Researcher: The target is a DUF3489 domain-containing protein from Alphaproteobacteria, possibly just one domain of it: MSDADDRIEIESITSPNHVQRVNRAKYMAMREALLPVLPKTAPGVTVAEAKAALLDHLSPDLFPGGAKAGWWLKAVQLDLEAKGVIARGSAKPVRLYRCA

The starting binder is a nanobody: QVQLVESGGGLVQAGGSLRLSCAASGFTSSIVYMAWYRQAPGKEREWVAAIPIASSLTKYADSVKGRFTISRDNAKNTVYLQMNSLKPEDTAVYYCYVIAGSKYWGQGTQVTVSA

Co-folded model of the target and the binder:
């Protein structure tokens, strides 16, 4: 597998001019864990609730002991928001939901 | 006050069935996630089945897929685990798990499957 196939470009809604290349396997594992715990309608669930729901669904090979799960959750969240796959409400704490 | 009341455990022969229930009450926050975990003697607690708010996205551990079914009755705030084709390796204490602002665990109900 080439380096291009091992990496995926991500954006950030909070840093719109910044594009990173990150590990594809870890990104996709977090994305697959996150999306099913988010509702399809506002106001959604808090980031803390989503993290709690997804932790036991992460591959232990990719996230040993849950290491870096918080960083990867934030990276995937901000990317999916930037790409319009998920959205946040205006209230605090931040709540997330899937776009239609 | 928050309560999770589990029921339905017991002793059953291999190949048999049990239905676990967990009735949730006293929550002031909306329940966003319900799941079943289990812990066999000498082993760590493991996830078995989950039902998030979007119940069309139920998930199962590979070891129980096709044999167990998780469901939710929103009117009763109750989650169920229908366990069919039980095997001795399913023997464990089964715990109800709820996320509603915070994380909540039930007291557990023993399931014992004899050969």
């Amino acid at each position: 597998m080439s380096d291009a196939d091992d990496r995926i470009e991500i954006e950030s809604i909070t840093s719109p001019n910044h594009v990173q290349r990150v590990n594809r396997a870890k990104y996709m594992a977090m994305r697959e864990a996150l999306l099913p715990v988010l509702p399809k309608t506002a106001p959604g669930v808090t980031v803390a609730e989503a993290k709690a729901a997804l932790l036991d669904h992460l591959s232990p090979d990719l996230f040993p002991g849950g290491a870096k799960a918080g960083w990867w959750l934030k990276a995937v969240q901000l990317d999916l928001e930037a790409k319009g796959v998920i959205a946040r409400g205006s209230a605090k704490p931040v709540r997330l939901y899937r776009c239609a | 006050q928050v309560q999770l009341v589990e029921s339905g455990g017991g002793l059953v022969q291999a190949g048999g069935s049990l239905r676990l229930s967990c009735a949730a009450s006293g929550f002031t926050s909306s329940i966003v996630y319900m799941a079943w975990y289990r812990q066999a003697p000498g082993k760590e607690r493991e996830w078995v089945a989950a039902i998030p708010i979007a119940s069309s996205l139920t998930k199962y551990a590979d070891s129980v897929k096709g044999r167990f079914t998780i469901s939710r009755d929103n009117a009763k705030n109750t989650v169920y685990l229908q366990m069919n084709s039980l095997k001795p390796e399913d023997t464990a204490v089964y715990y109800c798990y709820v996320i509603a602002g915070s994380k909540y665990w039930g007291q557990g109900t023993q399931v014992t499957v004899s050969a």

Both are numbered sequentially along the chain, with no antibody numbering scheme. How does the nanobody sit on the target?

Modeller: It has no reliably predicted position. Every structure and effect we discuss comes from computation, not measurement. Each mutant is compared with the parent sequence, meaning the best design up to that point.

Researcher: What does Y33K do in the binder's CDR1?

Modeller: Without a settled pose, the tyrosine has no contacts to assign. The substitution is computed to be unfavorable. The mutant cannot be placed reliably either, so contacts offer no explanation, and the starting sequence stays.

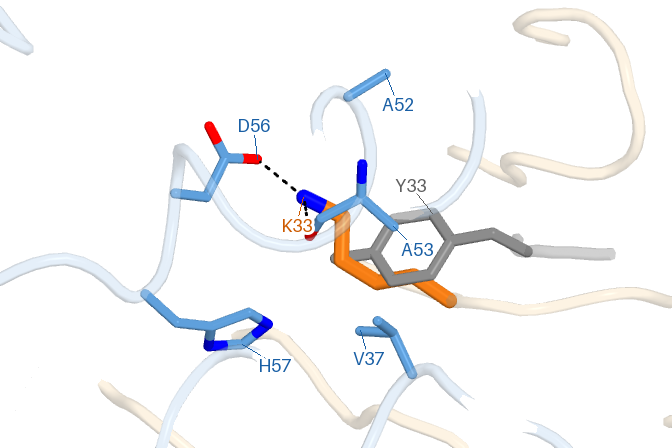
Y33K near target A53, D56 and H57, with the old side chain gray, the new one orange and target residues blue. Throughout, dashed lines are the polar contacts of just the one model drawn; the text goes by what most predictions agree on, which may be fewer bonds.

Researcher: And P52L, in CDR2?

Modeller: The proline likewise has no known partner. This substitution is computed to be strongly favorable. A defined pose appears, with binder L52 against P36 and V37 in a target helix. Leucine probably covers this nonpolar patch better than the compact proline ring can, and it may also free the loop's backbone. The mutant becomes the parent sequence.

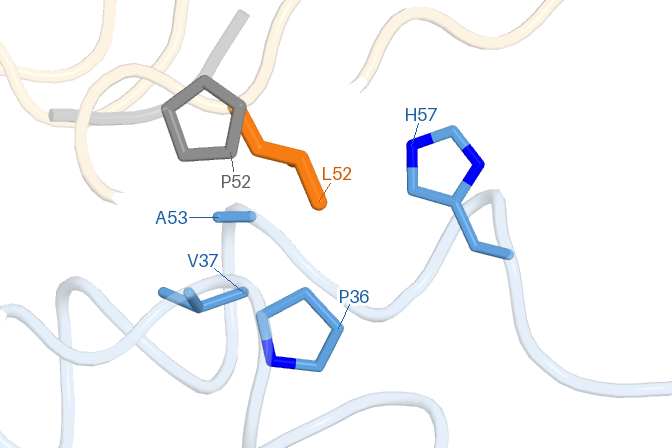
P52L with target P36, V37, A53 and H57.

Researcher: That leucine now rests on target P36 and V37. What about L52Q?

Modeller: Glutamine is computed to be highly unfavorable, and the pose becomes uncertain. It has similar reach, but its polar amide is presumably a poor partner for two hydrocarbon side chains. Leucine stays.

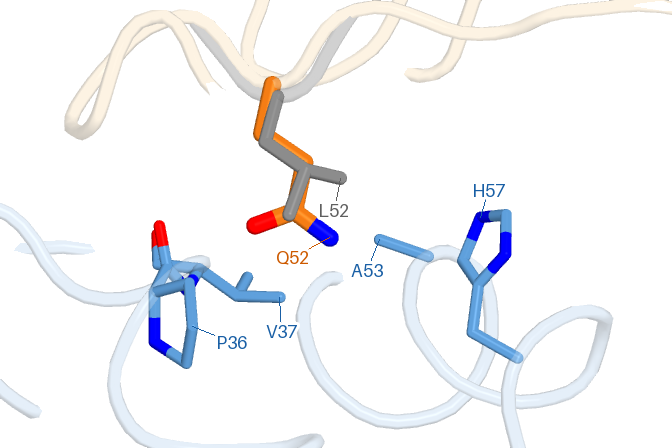
L52Q overlaid on the parent's pose, beside target P36 and V37.

Researcher: How does the binder take S30G in CDR1 with I99M and G101S in CDR3?

Modeller: S30 grazes target E49, I99 packs against target E49, A52 and A53, and the G101 backbone hydrogen-bonds to E49. The trio is computed to be very unfavorable, leaving no dependable pose. Flexible methionine might fit the helix less snugly than branched isoleucine, but any of the three could be responsible.

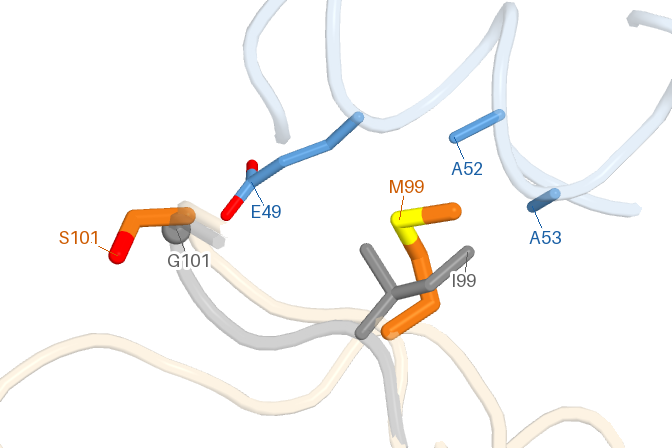
I99M and G101S overlaid on the parent's pose, near target E49, A52 and A53.

Researcher: What happens with Y33R, S55D and A100P?

Modeller: Binder Y33 lies against target A53 and H57 and hydrogen-bonds to the histidine. S55 touches target P36 and hydrogen-bonds to its backbone, while A100 only brushes target E49. Together the substitutions are computed to be strongly unfavorable, and the placement is lost. Aspartate normally cannot donate a hydrogen bond as serine does, and proline constrains CDR3, though neither effect is isolated.

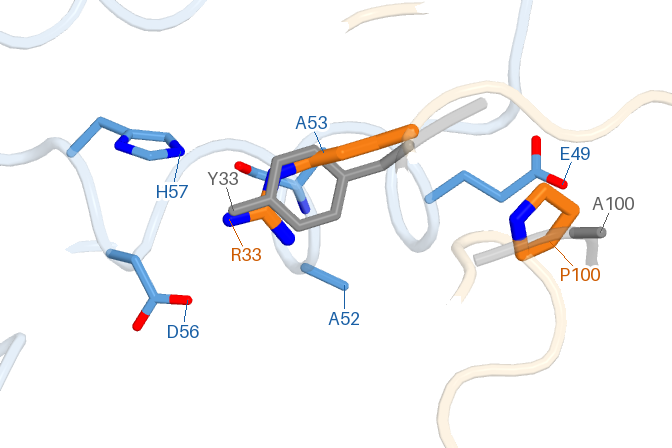
Y33R and A100P overlaid on the parent's pose, with target E49, A53, D56 and H57.

Researcher: What about S56D, adding a negative charge to CDR2?

Modeller: Binder S56 makes no lasting contact with the target. The substitution is computed to be essentially neutral. The aspartate finds no steady partner either, which probably explains the tolerance. Binder Y33 gains a contact with the target's own D56, without a clear benefit, and the parent sequence is unchanged.

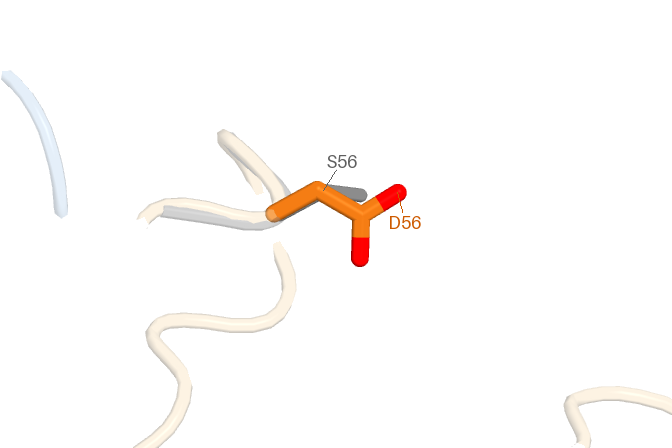
S56D, with no target residue near enough to be drawn.

Researcher: And K59Q, further along CDR2?

Modeller: The lysine lies against target H57. Replacing it is computed to be highly unfavorable, with no trustworthy pose remaining. Its long hydrocarbon stem may cover the histidine in a way glutamine cannot, or its charge may matter. The contacts don't distinguish these possibilities.

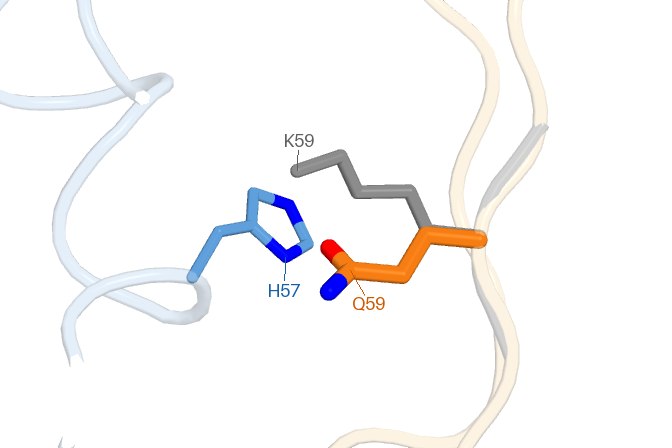
K59Q overlaid on the parent's pose, beside target H57.

Researcher: How do Y33I, S55T and K103R fare together?

Modeller: In the parent sequence, Y33 meets target A53 and H57, S55 bonds to the backbone of target P36, and K103 in CDR3 lightly touches target A52. This mutant is computed to be very unfavorable and has no settled position. Isoleucine cannot supply tyrosine's hydrogen bond to H57, a plausible cost, although the two conservative substitutions could also contribute.

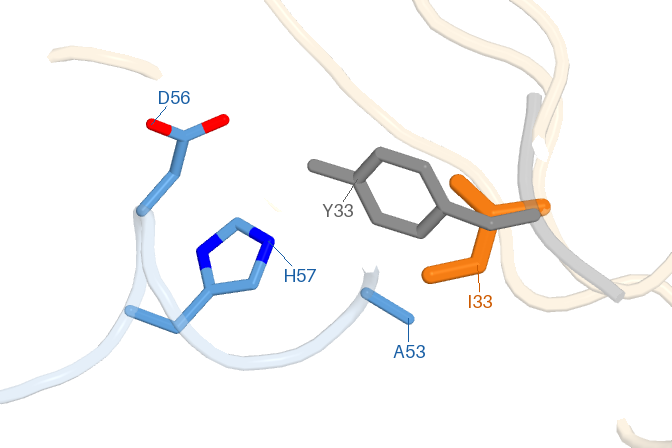
Y33I overlaid on the parent's pose, with target A53, D56 and H57.

Researcher: Suppose the binder takes L52Y, L57Y and G101S.

Modeller: Both leucines contact target P36, L52 also reaches V37, and G101 makes its backbone bond to target E49. The combination is computed to be strongly unfavorable, and its pose is unreliable. Two large rings with hydroxyl groups may crowd the patch around P36, but the serine cannot be ruled out.

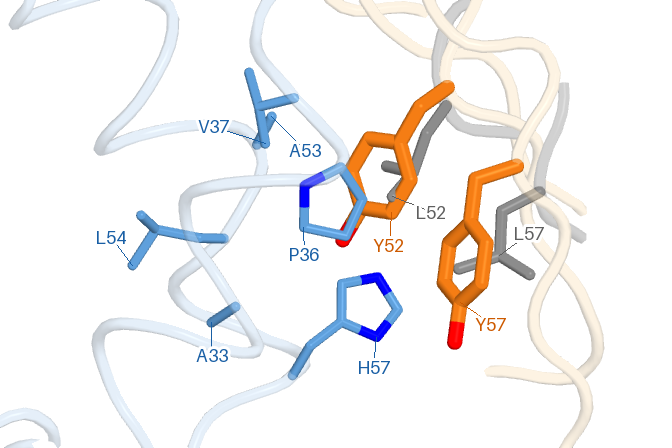
L52Y and L57Y with target P36, V37, A53 and H57.

Researcher: What of A54E, L57R and K59S, all in CDR2?

Modeller: Binder A54 touches P39 in a target loop, L57 rests on target P36, and K59 on target H57. The set is computed to be highly unfavorable, with no clear placement. It puts charges beside two nonpolar prolines and shortens a lysine already sensitive to substitution, so there are several possible causes.

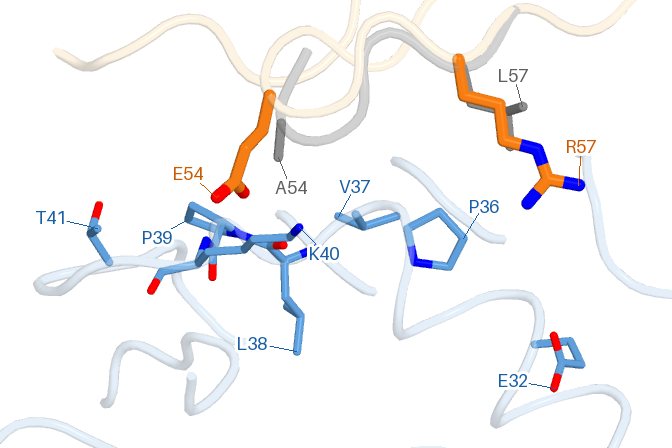
A54E and L57R overlaid on the parent's pose, near target P36, V37, L38 and P39.

Researcher: What does G101P do by itself?

Modeller: The binder's glycine hydrogen-bonds to target E49 through its backbone. Proline here is computed to be very unfavorable, and the pose no longer holds. It has no backbone NH to offer a glutamate and sharply restricts the loop's shape. Either feature could disrupt that bond.

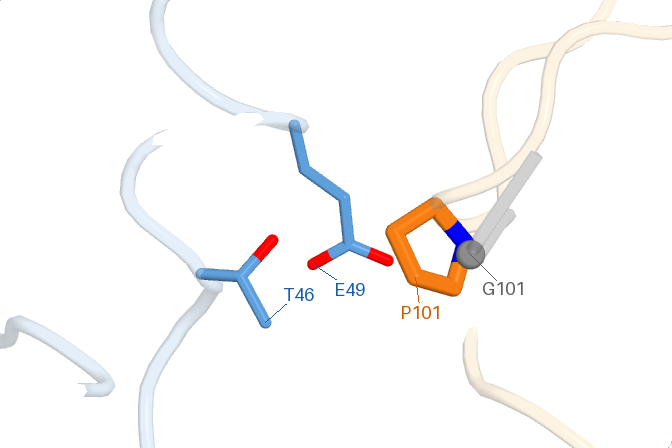
G101P overlaid on the parent's pose, with target T46 and E49.

Researcher: And A50H, A100I and G101R?

Modeller: Binder A50, in CDR2, just reaches target H57. A100 grazes target E49, and G101 bonds to it. A strongly unfavorable effect is computed, again without a dependable pose. Arginine could in principle pair with the glutamate, but three small residues grow at once, and crowding may outweigh any attraction.

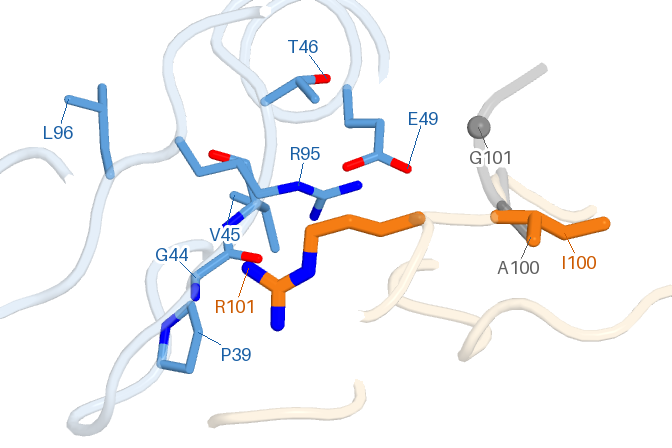
A100I and G101R overlaid on the parent's pose, near target V45, T46 and E49.

Researcher: What about S30E, Y33K and S56D together?

Modeller: Binder S30 brushes target E49, Y33 contacts target A53 and hydrogen-bonds to H57, and S56 has no steady partner. This mutant is computed to be favorable and becomes the parent sequence, retaining P52L. K33 still touches A53 and bonds to H57, and it adds a hydrogen bond to the A53 backbone and a salt bridge with target D56. Binder E30 only brushes E49, and binder D56 still has no steady contact.

The new contacts point to the lysine, though it is not isolated in this background. Y33K is computed to be unfavorable in the starting design, so it may help only once L52 establishes a pose, or it may need the accompanying substitutions.

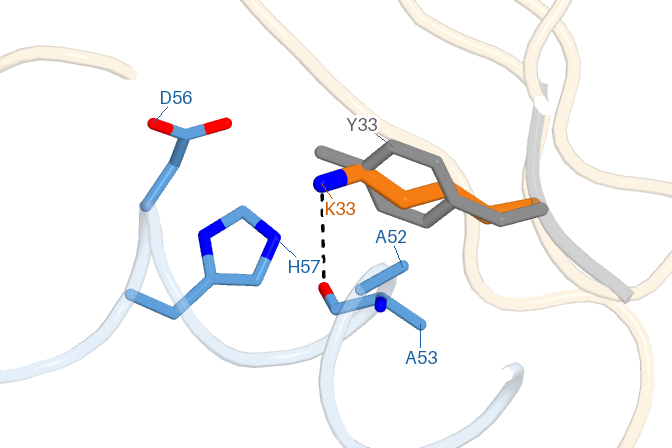
Y33K with target A52, A53, D56 and H57.

Researcher: From that parent sequence, what do A54I, L57D and Y97I do?

Modeller: Binder A54 and L57 sit on target P39 and P36 respectively, and Y97 in CDR3 makes slight contact with target A52. The three are computed to be highly unfavorable, and the placement becomes uncertain. Trading leucine for a short, charged aspartate beside P36 is a reasonable suspect, but the isoleucines may share the cost.

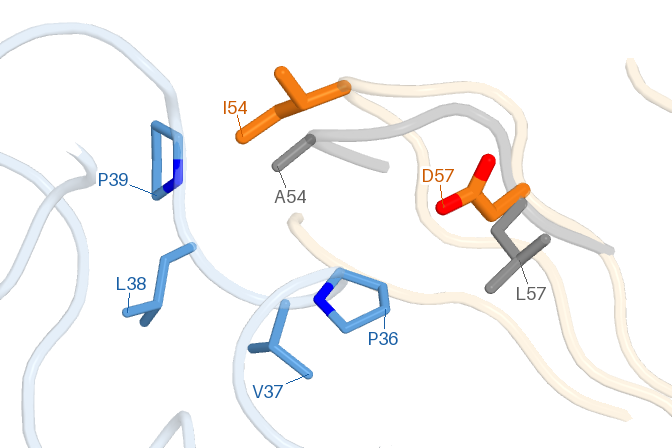
A54I and L57D overlaid on the parent's pose, with target P36, V37, L38 and P39.

Researcher: And L52P with A54S and G101S?

Modeller: Binder L52 covers target P36 and V37, A54 meets P39, and G101 bonds to E49. The result is computed to be very unfavorable, with no reliable pose. Restoring proline undoes the substitution that first gives a defined interface, which could be enough, although the serines' effects are not separated.

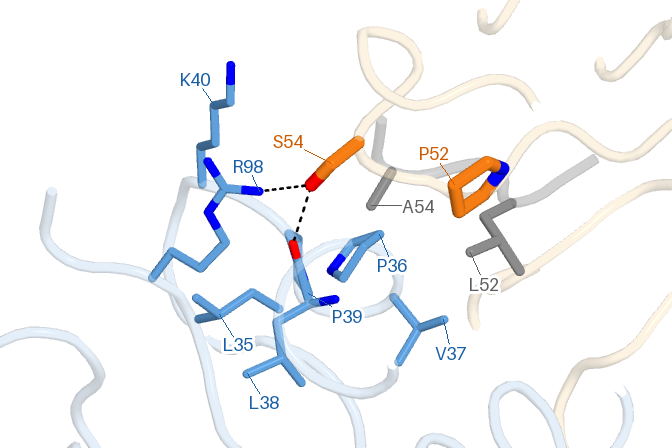
L52P and A54S near target P36, V37, L38 and P39.

Researcher: How about I99F alone?

Modeller: The binder's isoleucine fits against E49, A52 and A53 on a target helix. Phenylalanine is computed to be strongly unfavorable, and the nanobody loses its defined position. Both side chains are hydrophobic, so size and shape probably matter. A rigid ring may hold CDR3 too far from the small alanines.

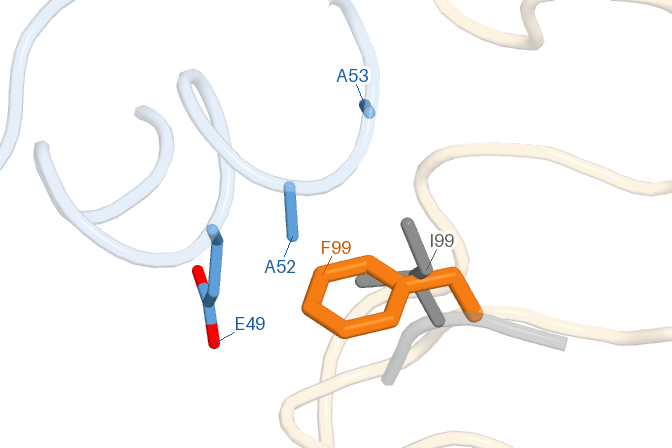
I99F with target E49, A52 and A53.

Researcher: What happens with L52F, A54F and G101N?

Modeller: Those binder positions contact target P36 and V37, P39, and E49 respectively. The mutant is computed to be unfavorable, though it keeps a pose. F52 retains P36 and V37 and reaches target A53 and H57, while F54 spreads over target L38, P39 and V45. However, N101 only grazes E49, without the backbone bond. Binder V32 loses target V45 and E49, and framework Y37 stops packing against target D56. The rings may gain their contacts by shifting the rest of the interface, or the asparagine may be responsible. The parent sequence stays.

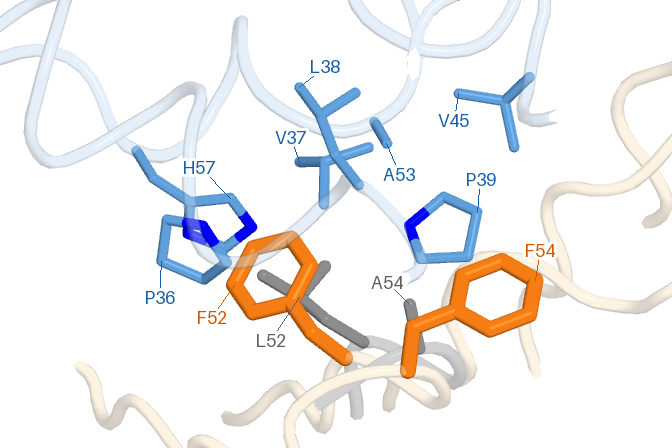
L52F and A54F with target P36, V37, L38, P39, V45, A53 and H57.

Researcher: And L52S?

Modeller: Here again the binder's leucine starts against target P36 and V37. Serine is computed to be highly unfavorable and leaves no convincing pose. Small and polar, it probably cannot cover that patch, in keeping with the glutamine result.

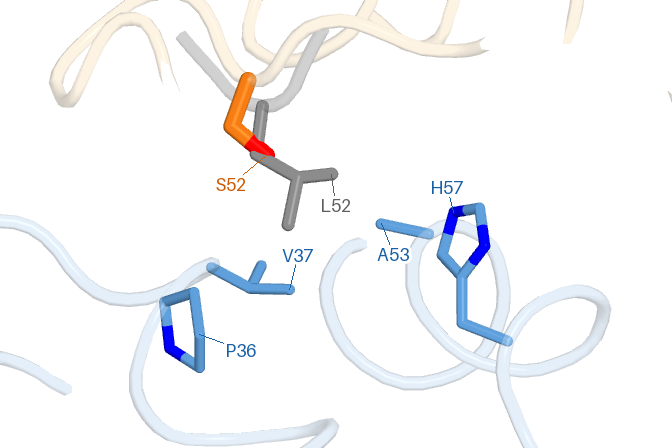
L52S overlaid on the parent's pose, beside target P36 and V37.

Researcher: Which design comes out best overall?

Modeller: The one carrying S30E, Y33K, P52L and S56D, which is computed to be far more favorable than the start and has a confidently predicted interface: QVQLVESGGGLVQAGGSLRLSCAASGFTSEIVKMAWYRQAPGKEREWVAAILIASDLTKYADSVKGRFTISRDNAKNTVYLQMNSLKPEDTAVYYCYVIAGSKYWGQGTQVTVSA

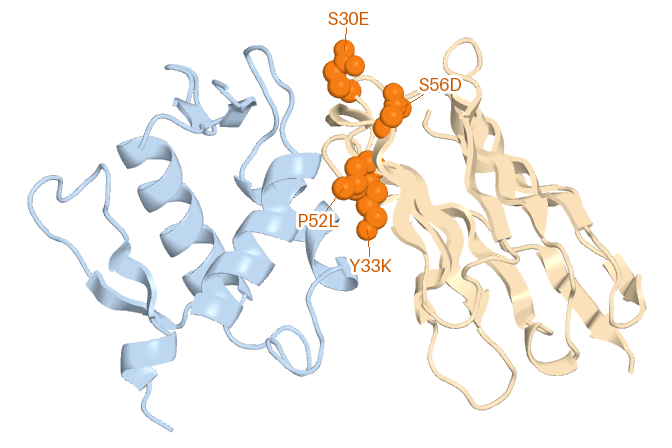
The final complex, with the target pale blue, the binder pale orange and side chains that differ from the start as orange spheres.

Researcher: So what does this target want from a binder?

Modeller: The predictions favor nonpolar cover for target P36 and V37, above all from leucine at binder position 52. Around it, binder L57 and S55 meet P36, the serine adding a hydrogen bond to its backbone, and A54 meets P39.

Along the target helix carrying E49 to H57, they favor isoleucine at binder position 99 and glycine at 101, whose backbone bonds to E49, with V32 against target V45 and E49. With L52 in place, the best design has lysine at 33, linking target A53, D56 and H57. Binder K59 rests on H57, framework W47 lies against D56 and H57, and framework Y37 hydrogen-bonds to D56. The binder's acidic residues at 30 and 56 are accommodated, with no separately demonstrated benefit.

The predictions argue against proline, glutamine or serine at binder position 52, glutamine at 59, phenylalanine at 99 and proline at 101. Charges beside the target's prolines and extra bulk in CDR2 also look risky, though that evidence comes only from combined substitutions.